Engineer: The target is a peptidoglycan binding-like domain-containing protein from the Terrabacteria group: MPLDYPGYCLQNYCEGQEVYMVQQTLQALGYSLNADGAFGPMTENAVINFQVANGLVGDGIVGPNTWNALMCQARC

The starting antibody Fv, numbered sequentially along each chain, is: VH: EVTLKESGPALVKPTQTLTLTCTFSGFSLSTGVFLPGWIRQPPGKALEWLANINAVDKKYYNPSLKNRLTISKDTSKNQVVLTMTNMDPVDTATYYCARTDVSGSSVWGQGTMVTVSS VL: DIQMTQSPSSLSASVGDRVTITCLASEDVYNELAWYQQKPGKAPKLLIYAADTLESGVPSRFSGSGSGTDYTLTISSLQPEDFATYYCQQYASYPLTFGGGTKVEIK

The two are predicted to dock like this:
């Protein structure tokens, strides 16, 4: 069961459980990144690629639209 | 097969601007998830990261060189370009382009030696 | 900025020796660490990424280990083609940074 959007943007230098969930979700979608709870260059690049592939703003920042898109696709 | 090839001048005079071009073959910059960048190595010294550029044109620079570096890409030519202003003899190095995927795996060019001398 | 301190800076070894090279980061790099091999006049060759994942085509005598700030490259039985300089690199945070290198020489 996906968690609700945490109410703040996730981007470079962010750390925590929500970052870890984004990383795990990207892994489940086929991105070969490290899921460690620390948002860095590799997580940013994976988020950008996901955003562009899904018609989102490709800024490498996980806001509500990117969060919902990630959690919706992972449920399938 | 993915290959990267650096091109540019072998000799640059002090104060001049260096322009290096990296040409990619075997994949397209417009469709990849890869993170192109530049690294240099002075003779007999360690590797030094210079710059990266991502798929949406966000740019990251080595802060010790930030005001001297500009990275750009031309997806129509499948190229990434580095410019470095105000060259000095201490900038003599082999310059490499590389691209890294989200896992941390990387592919490097063969490098191009740039000598800065009057 | 994350500084990478690599040790030793050089070592001499014989074919068949077990070689250990260490890399110490000034901050946690969360296993986002690579090891490169470089021979004179050649581009660096990736050996290991994600701290312990062997790049395709790299011999199994190479292994990576560690976590947090302390990382190790091990060559279990040194071969003649392994005499080179080795670099670690963190890619956990911008700016990306390399260790100072370890030159492995024939004894």
């Amino acid at each position: 069961m996906p968690l609700d959007y945490p109410g703040y943007c996730l981007q470079n230098y962010c750390e925590g459980q929500e970052v870890y969930m984004v990383q795990q979700t990207l892994q489940a979608l086929g991105y070969s990144l490290n899921a460690d709870g620390a948002f860095g260059p590799m997580t940013e690049n994976a988020v950008i690629n996901f955003q562009v592939a899904n018609g989102l703003v490709g800024d490498g920042i996980v806001g509500p639209n990117t969060w919902n898109a990630l959690m919706c696709q992972a449920r399938c | 097969e993915v290959t990267l090839k650096e091109s540019g001048p072998a000799l640059v005079k002090p104060t001049q601007t260096l322009t290096l071009t990296c040409t990619f073959s075997g994949f397209s910059l417009s469709t990849g998830v890869f993170l192109p960048g530049w690294i240099r190595q002075p003779p007999g010294k360690a590797l030094e990261w210079l710059a990266n550029i991502n798929a949406v044109d966000k740019k990251y620079y080595n802060p010790s060189l930030k005001n001297r570096l500009t990275i750009s890409k031309d997806t129509s030519k499948n190229q990434v370009v580095l410019t470095m202003t105000n060259m000095d003899p201490v900038d003599t190095a082999t310059y490499y382009c590389a691209r890294t995927d989200v896992s941390g795996s990387s592919v490097w060019g063969q490098g191009t030696m740039v000598t800065v001398s009057s | 900025d994350i500084q990478m301190t690599q040790s030793p800076s050089s070592l001499s070894a014989s074919v068949g020796d077990r070689v250990t090279i260490t890399c110490l980061a000034s901050e946690d790099v969360y296993n986002e660490l690579a090891w490169y091999q470089q021979k004179p006049g050649k581009a660096p060759k990736l050996l290991i990424y994600a701290a312990d994942t062997l790049e395709s085509g790299v011999p199994s005598r190479f292994s990576g280990s560690g976590s947090g700030t302390d990382y190790t490259l091990t060559i279990s039985s040194l071969q003649p083609e392994d005499f080179a300089t080795y670099y670690c690199q963190q890619y956990a945070s911008y700016p990306l940074t390399f260790g100072g290198g370890t030159k492995v020489e024939i004894k």

Analyst: All structures and binding changes here are computed predictions, not measurements.

Engineer: What happens with VH Phe34 to Ser and VH Leu35 to Phe?

Analyst: The pair is predicted to weaken binding. It moves an aromatic ring one position along CDR-H1, but neither this variant nor the start is placed reliably on the target, so contacts cannot explain the result.

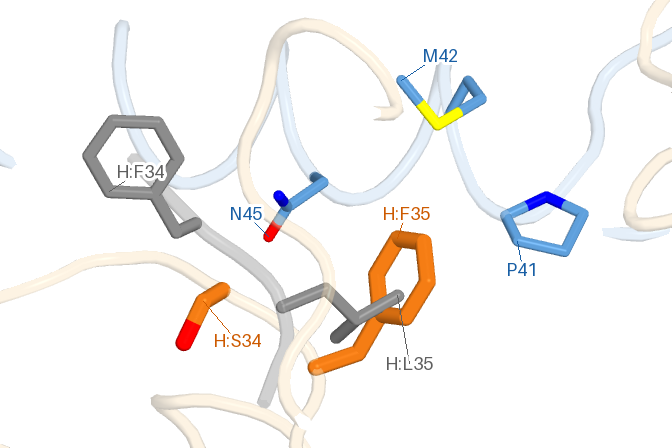
VH Phe34 to Ser and VH Leu35 to Phe, with old side chains gray, new ones orange, and target Pro41, Met42 and Asn45 blue. These views use one predicted model apiece and draw its polar contacts as dashes; a bond that most other predictions lack is treated as absent in the text.

Engineer: What about VH Leu35 to Thr with VL Tyr91 to Val?

Analyst: Computed binding goes down. CDR-H1 and CDR-L3 each receive a smaller, beta-branched side chain. The binding geometry remains uncertain, and neither replacement can be blamed alone.

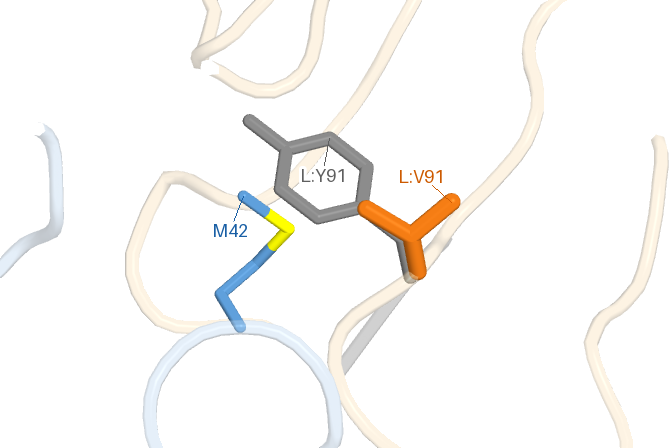
VL Tyr91 to Val, with target Met42.

Engineer: And VH Leu35 to Arg with VL Tyr94 to Ser?

Analyst: That is expected to hurt. It adds a positive charge to CDR-H1 and removes a ring from CDR-L3, with no dependable structure to show which matters.

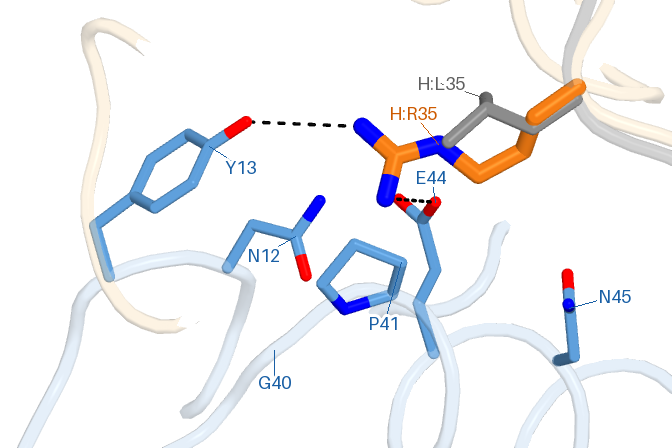
VH Leu35 to Arg, the old binder overlaid on the new pose, with target Tyr13, Pro41, Glu44 and Asn45.

Engineer: How does VL Tyr94 to Asp fare?

Analyst: The predicted effect is negative. A short acid replaces a large aromatic, but the placement is too uncertain to identify lost contacts. The start remains the template, the best design so far.

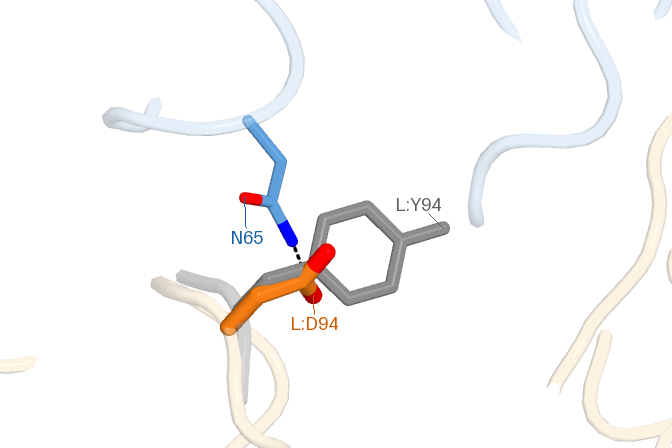
VL Tyr94 to Asp, the old binder overlaid on the new pose, with target Asn65.

Engineer: What does VH Ser103 to Gly do?

Analyst: It is predicted to improve binding, and this variant becomes the template. The antibody now has a credible placement, with this CDR-H3 glycine just grazing target Met42. So little contact suggests an indirect benefit, perhaps through backbone flexibility.

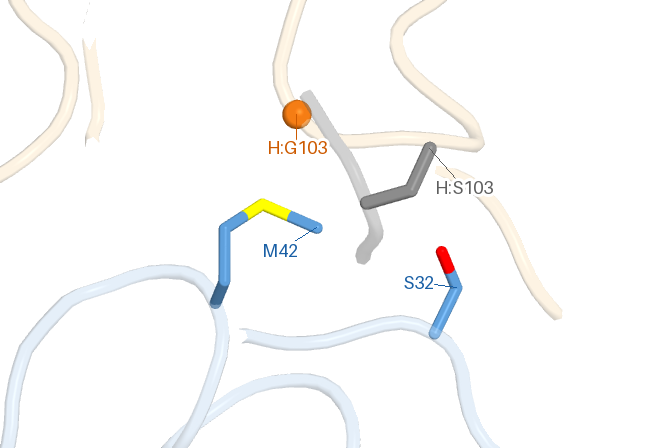
VH Ser103 to Gly, with target Ser32 and Met42.

Engineer: What about VH Ala55 to Leu with VL Ala92 to Arg?

Analyst: Computed binding goes up, and both join the template. In CDR-H2, VH Ala55 only brushes target Asn49, whereas leucine rests against Asn49 and Val52. In CDR-L3, VL Ala92 skims target Tyr13, Gly40 and Pro41. The long, positive arginine forms a salt bridge with target Glu15, lies against Ala38 and hydrogen-bonds to the Phe39 backbone. Either larger side chain could contribute by reaching surface that alanine cannot.

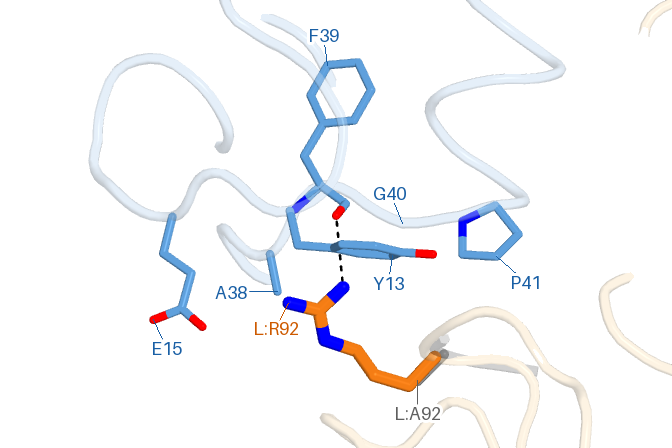
VL Ala92 to Arg, with target Tyr13, Glu15, Ala38 and Phe39.

Engineer: And VH Gly103 to Ser with VL Leu96 to Phe?

Analyst: Together they are predicted to strengthen binding, and both carry forward. VL Leu96 in CDR-L3 has no consistent target contact, while phenylalanine meets target Pro41, a favorable kind of ring pairing. The restored VH serine sits against target Ser32, and VH Val102 gains packing with target Ser32, Leu33 and Asn45. Packing is lost between VH Tyr60 and target Glu44, and between VL Arg92 and target Ala38. Since glycine is favored in the starting background, serine may suit the new surroundings, or phenylalanine may outweigh its cost.

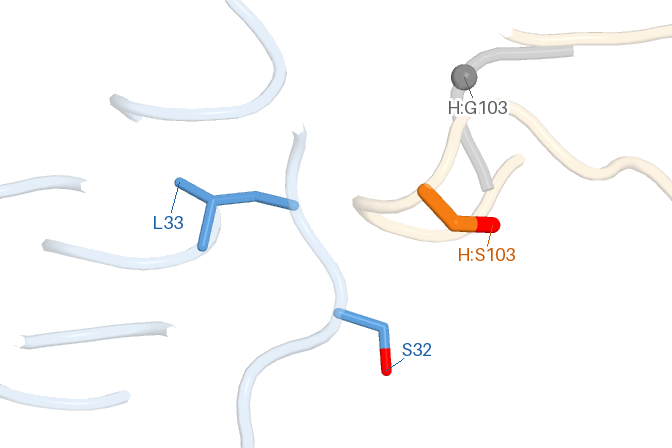
VH Gly103 to Ser, the old binder overlaid on the new pose, with target Ser32 and Leu33.

Engineer: How does VL Tyr94 to Leu compare?

Analyst: Computed binding is about the same, so the template stays. Both residues lie against target Pro41 and make a backbone hydrogen bond to target Tyr13, suggesting that leucine supplies enough nonpolar surface. Gains and losses among VH contacts may balance: Asn54 gains a hydrogen bond to target Asn45, for example, while VH Val33 loses its own.

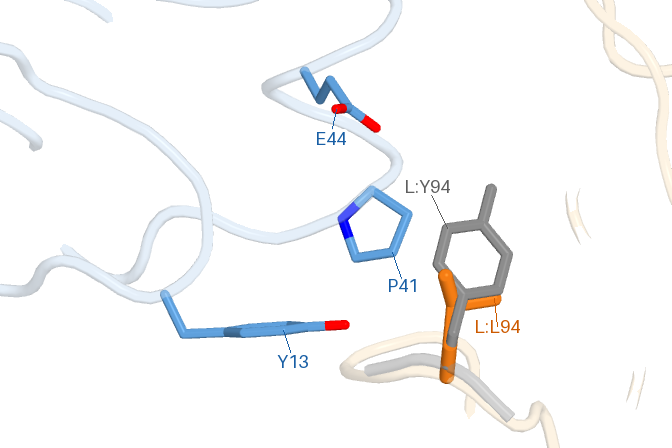
VL Tyr94 to Leu, with target Tyr13, Pro41 and Glu44.

Engineer: What about VH Leu35 to Asn with VL Asn31 to Ser?

Analyst: The pair is predicted to impair binding. VH position 35 keeps a faint contact with target Asn45 but loses that with Met42, and VL position 31, in CDR-L1, no longer brushes target Asn34. VH Leu55 gains packing with target Ile48, while VL Tyr30 loses packing with target Glu15. These small shifts give no clear cause.

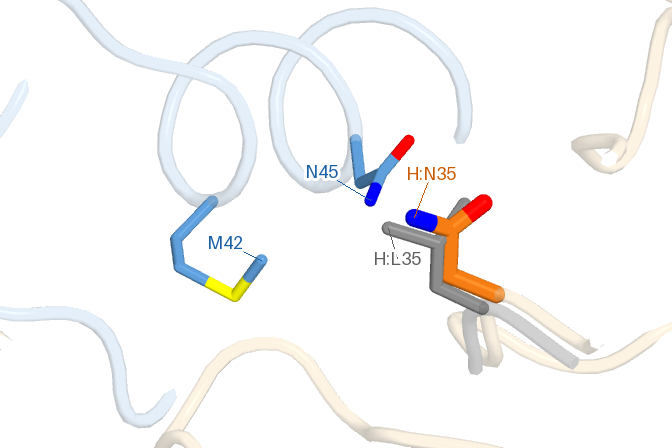
VH Leu35 to Asn, with target Met42 and Asn45.

Engineer: What follows from VH Gly32 to Leu with VH Val56 to Glu?

Analyst: Computed binding goes down sharply. The CDR-H1 glycine makes a backbone hydrogen bond to target Asn49, which leucine merely grazes. In CDR-H2, glutamate keeps valine's contact with target Ile48 and adds Val52 and Gly58, while VL Tyr30 loses packing with target Glu15. The lost hydrogen bond, or the cost of placing a charge against nonpolar residues, may outweigh the extra contact.

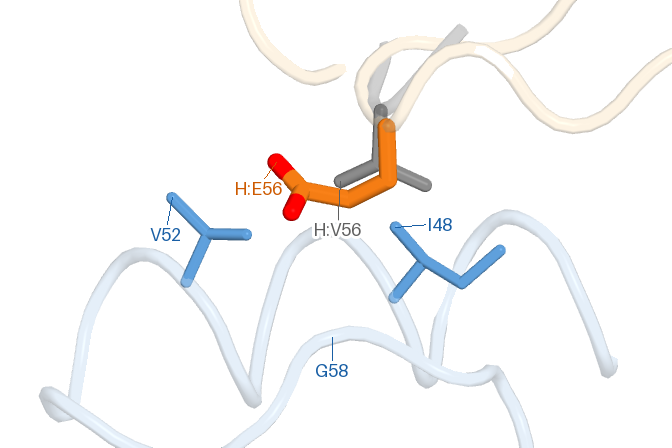
VH Val56 to Glu, with target Ile48, Val52 and Gly58.

Engineer: And VL Val29 to Ile?

Analyst: The predicted effect is neutral, and the template keeps valine. Neither side chain at this CDR-L1 position consistently reaches the target, which probably explains why the added carbon matters little.

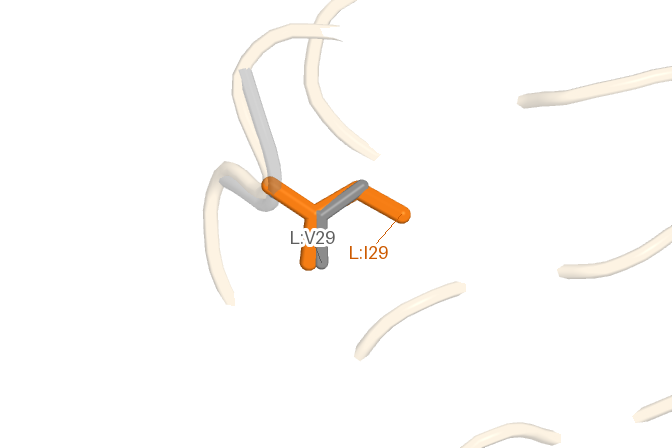
VL Val29 to Ile, with no target residue close enough to draw.

Engineer: How about VL Tyr30 to Lys with VL Glu32 to Val?

Analyst: These CDR-L1 replacements are expected to hurt. The tyrosine hydrogen-bonds to target Glu15, lies across Glu15, Asp36 and Ala38, and makes a backbone hydrogen bond to Asn34. Lysine offers a salt bridge to target Glu15 but retains only the Ala38 packing. Valine removes a negative charge near target Asp36 and hardly contacts it. The charges look better matched, so losing tyrosine's broad fit is a plausible cause, though it is not isolated.

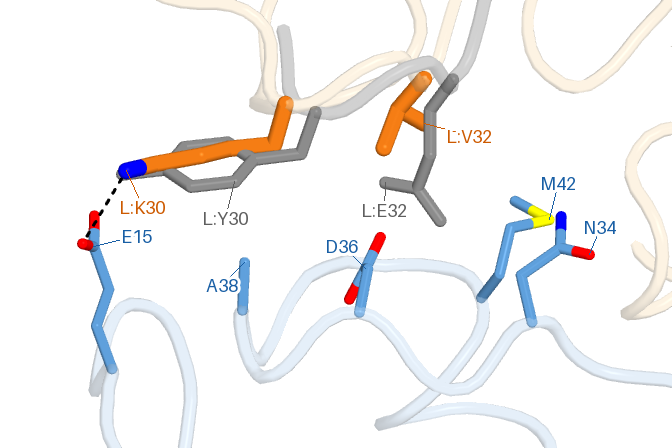
VL Tyr30 to Lys and VL Glu32 to Val, with target Glu15, Asn34, Asp36 and Ala38.

Engineer: What does VH Val102 to Asp do?

Analyst: It is predicted to weaken binding. This CDR-H3 valine nestles among target Ser32, Leu33, Asn45 and Ala46. Aspartate still meets Leu33 and Ala46 and hydrogen-bonds to Asn45, but loses Ser32. That bond probably cannot repay stripping water from a charge in a partly nonpolar site.

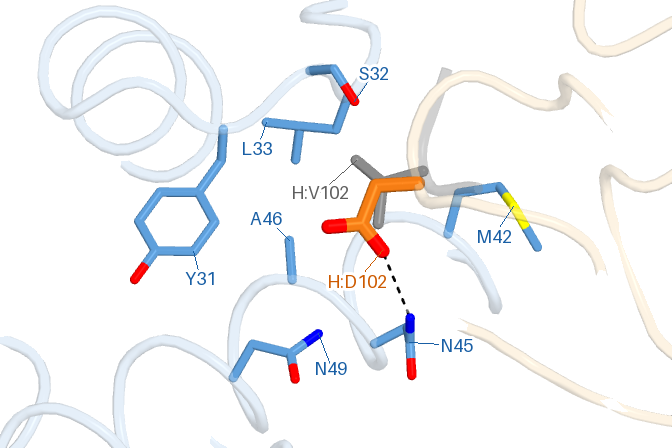
VH Val102 to Asp, with target Ser32, Leu33, Asn45 and Ala46.

Engineer: And VH Val33 to Leu with VH Ser103 to Gln?

Analyst: The predicted effect is strongly negative. Like valine, leucine in CDR-H1 rests against target Tyr31 and Asn49, with a backbone hydrogen bond to Asn45. Glutamine keeps serine's contact with target Ser32. VH Thr100 loses packing with target Met42, but the contacts do not explain so large a drop.

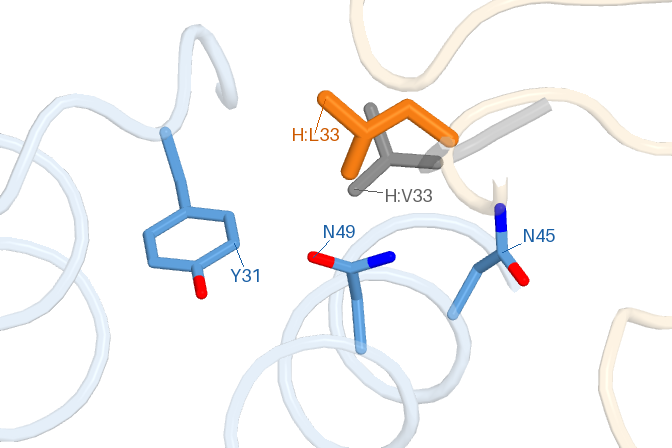
VH Val33 to Leu, with target Tyr31, Asn45 and Asn49.

Engineer: What about VH Val33 to Gln?

Analyst: Computed binding hardly moves, and the template stays. Glutamine preserves the contacts with target Tyr31 and Asn45 and trades packing against Asn49 for a backbone hydrogen bond, while VL Tyr30 loses packing with target Glu15. VH position 33 apparently has room for a longer, polar side chain.

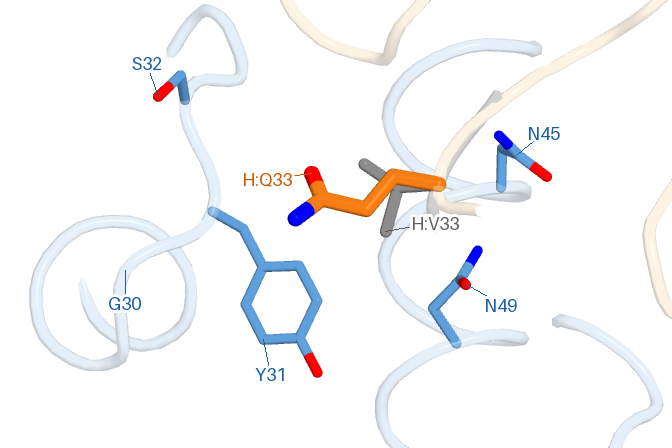
VH Val33 to Gln, with target Tyr31, Asn45 and Asn49.

Engineer: Which design is best overall?

Analyst: The template carrying VH Ala55 to Leu, VL Ala92 to Arg and VL Leu96 to Phe, with VH Ser103 restored. It is predicted to bind far better than the start, with moderate confidence in its interface.

Its sequence is: VH: EVTLKESGPALVKPTQTLTLTCTFSGFSLSTGVFLPGWIRQPPGKALEWLANINLVDKKYYNPSLKNRLTISKDTSKNQVVLTMTNMDPVDTATYYCARTDVSGSSVWGQGTMVTVSS VL: DIQMTQSPSSLSASVGDRVTITCLASEDVYNELAWYQQKPGKAPKLLIYAADTLESGVPSRFSGSGSGTDYTLTISSLQPEDFATYYCQQYRSYPFTFGGGTKVEIK

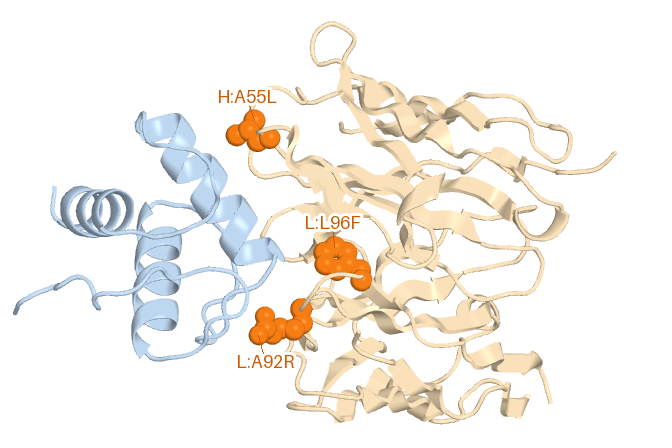
The whole final complex, target pale blue and binder pale orange, with side chains that differ from the start as orange spheres.

Engineer: What does this target want from a binder?

Analyst: The predictions favor nonpolar side chains at its hydrophobic patches: VL Phe96 and tyrosine or leucine at VL position 94 against target Pro41, VL Tyr91 against target Met42, VH Val102 against target Leu33 and Ala46, and VH Leu55 and Val56 against target Val52 and Ile48.

Around these, they favor polar partners: VL Arg92 and Tyr30 for target Glu15, VH Lys58 and Tyr60 for target Glu44, and backbone hydrogen bonds linking VH Gly32 and Val33 to target Asn49 and Asn45.

They disfavor aspartate at VH position 102 and, in the starting background, at VL position 94. Paired replacements argue less directly against changing VH Leu35 or VL Tyr30, enlarging VH Gly32 or Ser103, and placing an acid at VH position 56.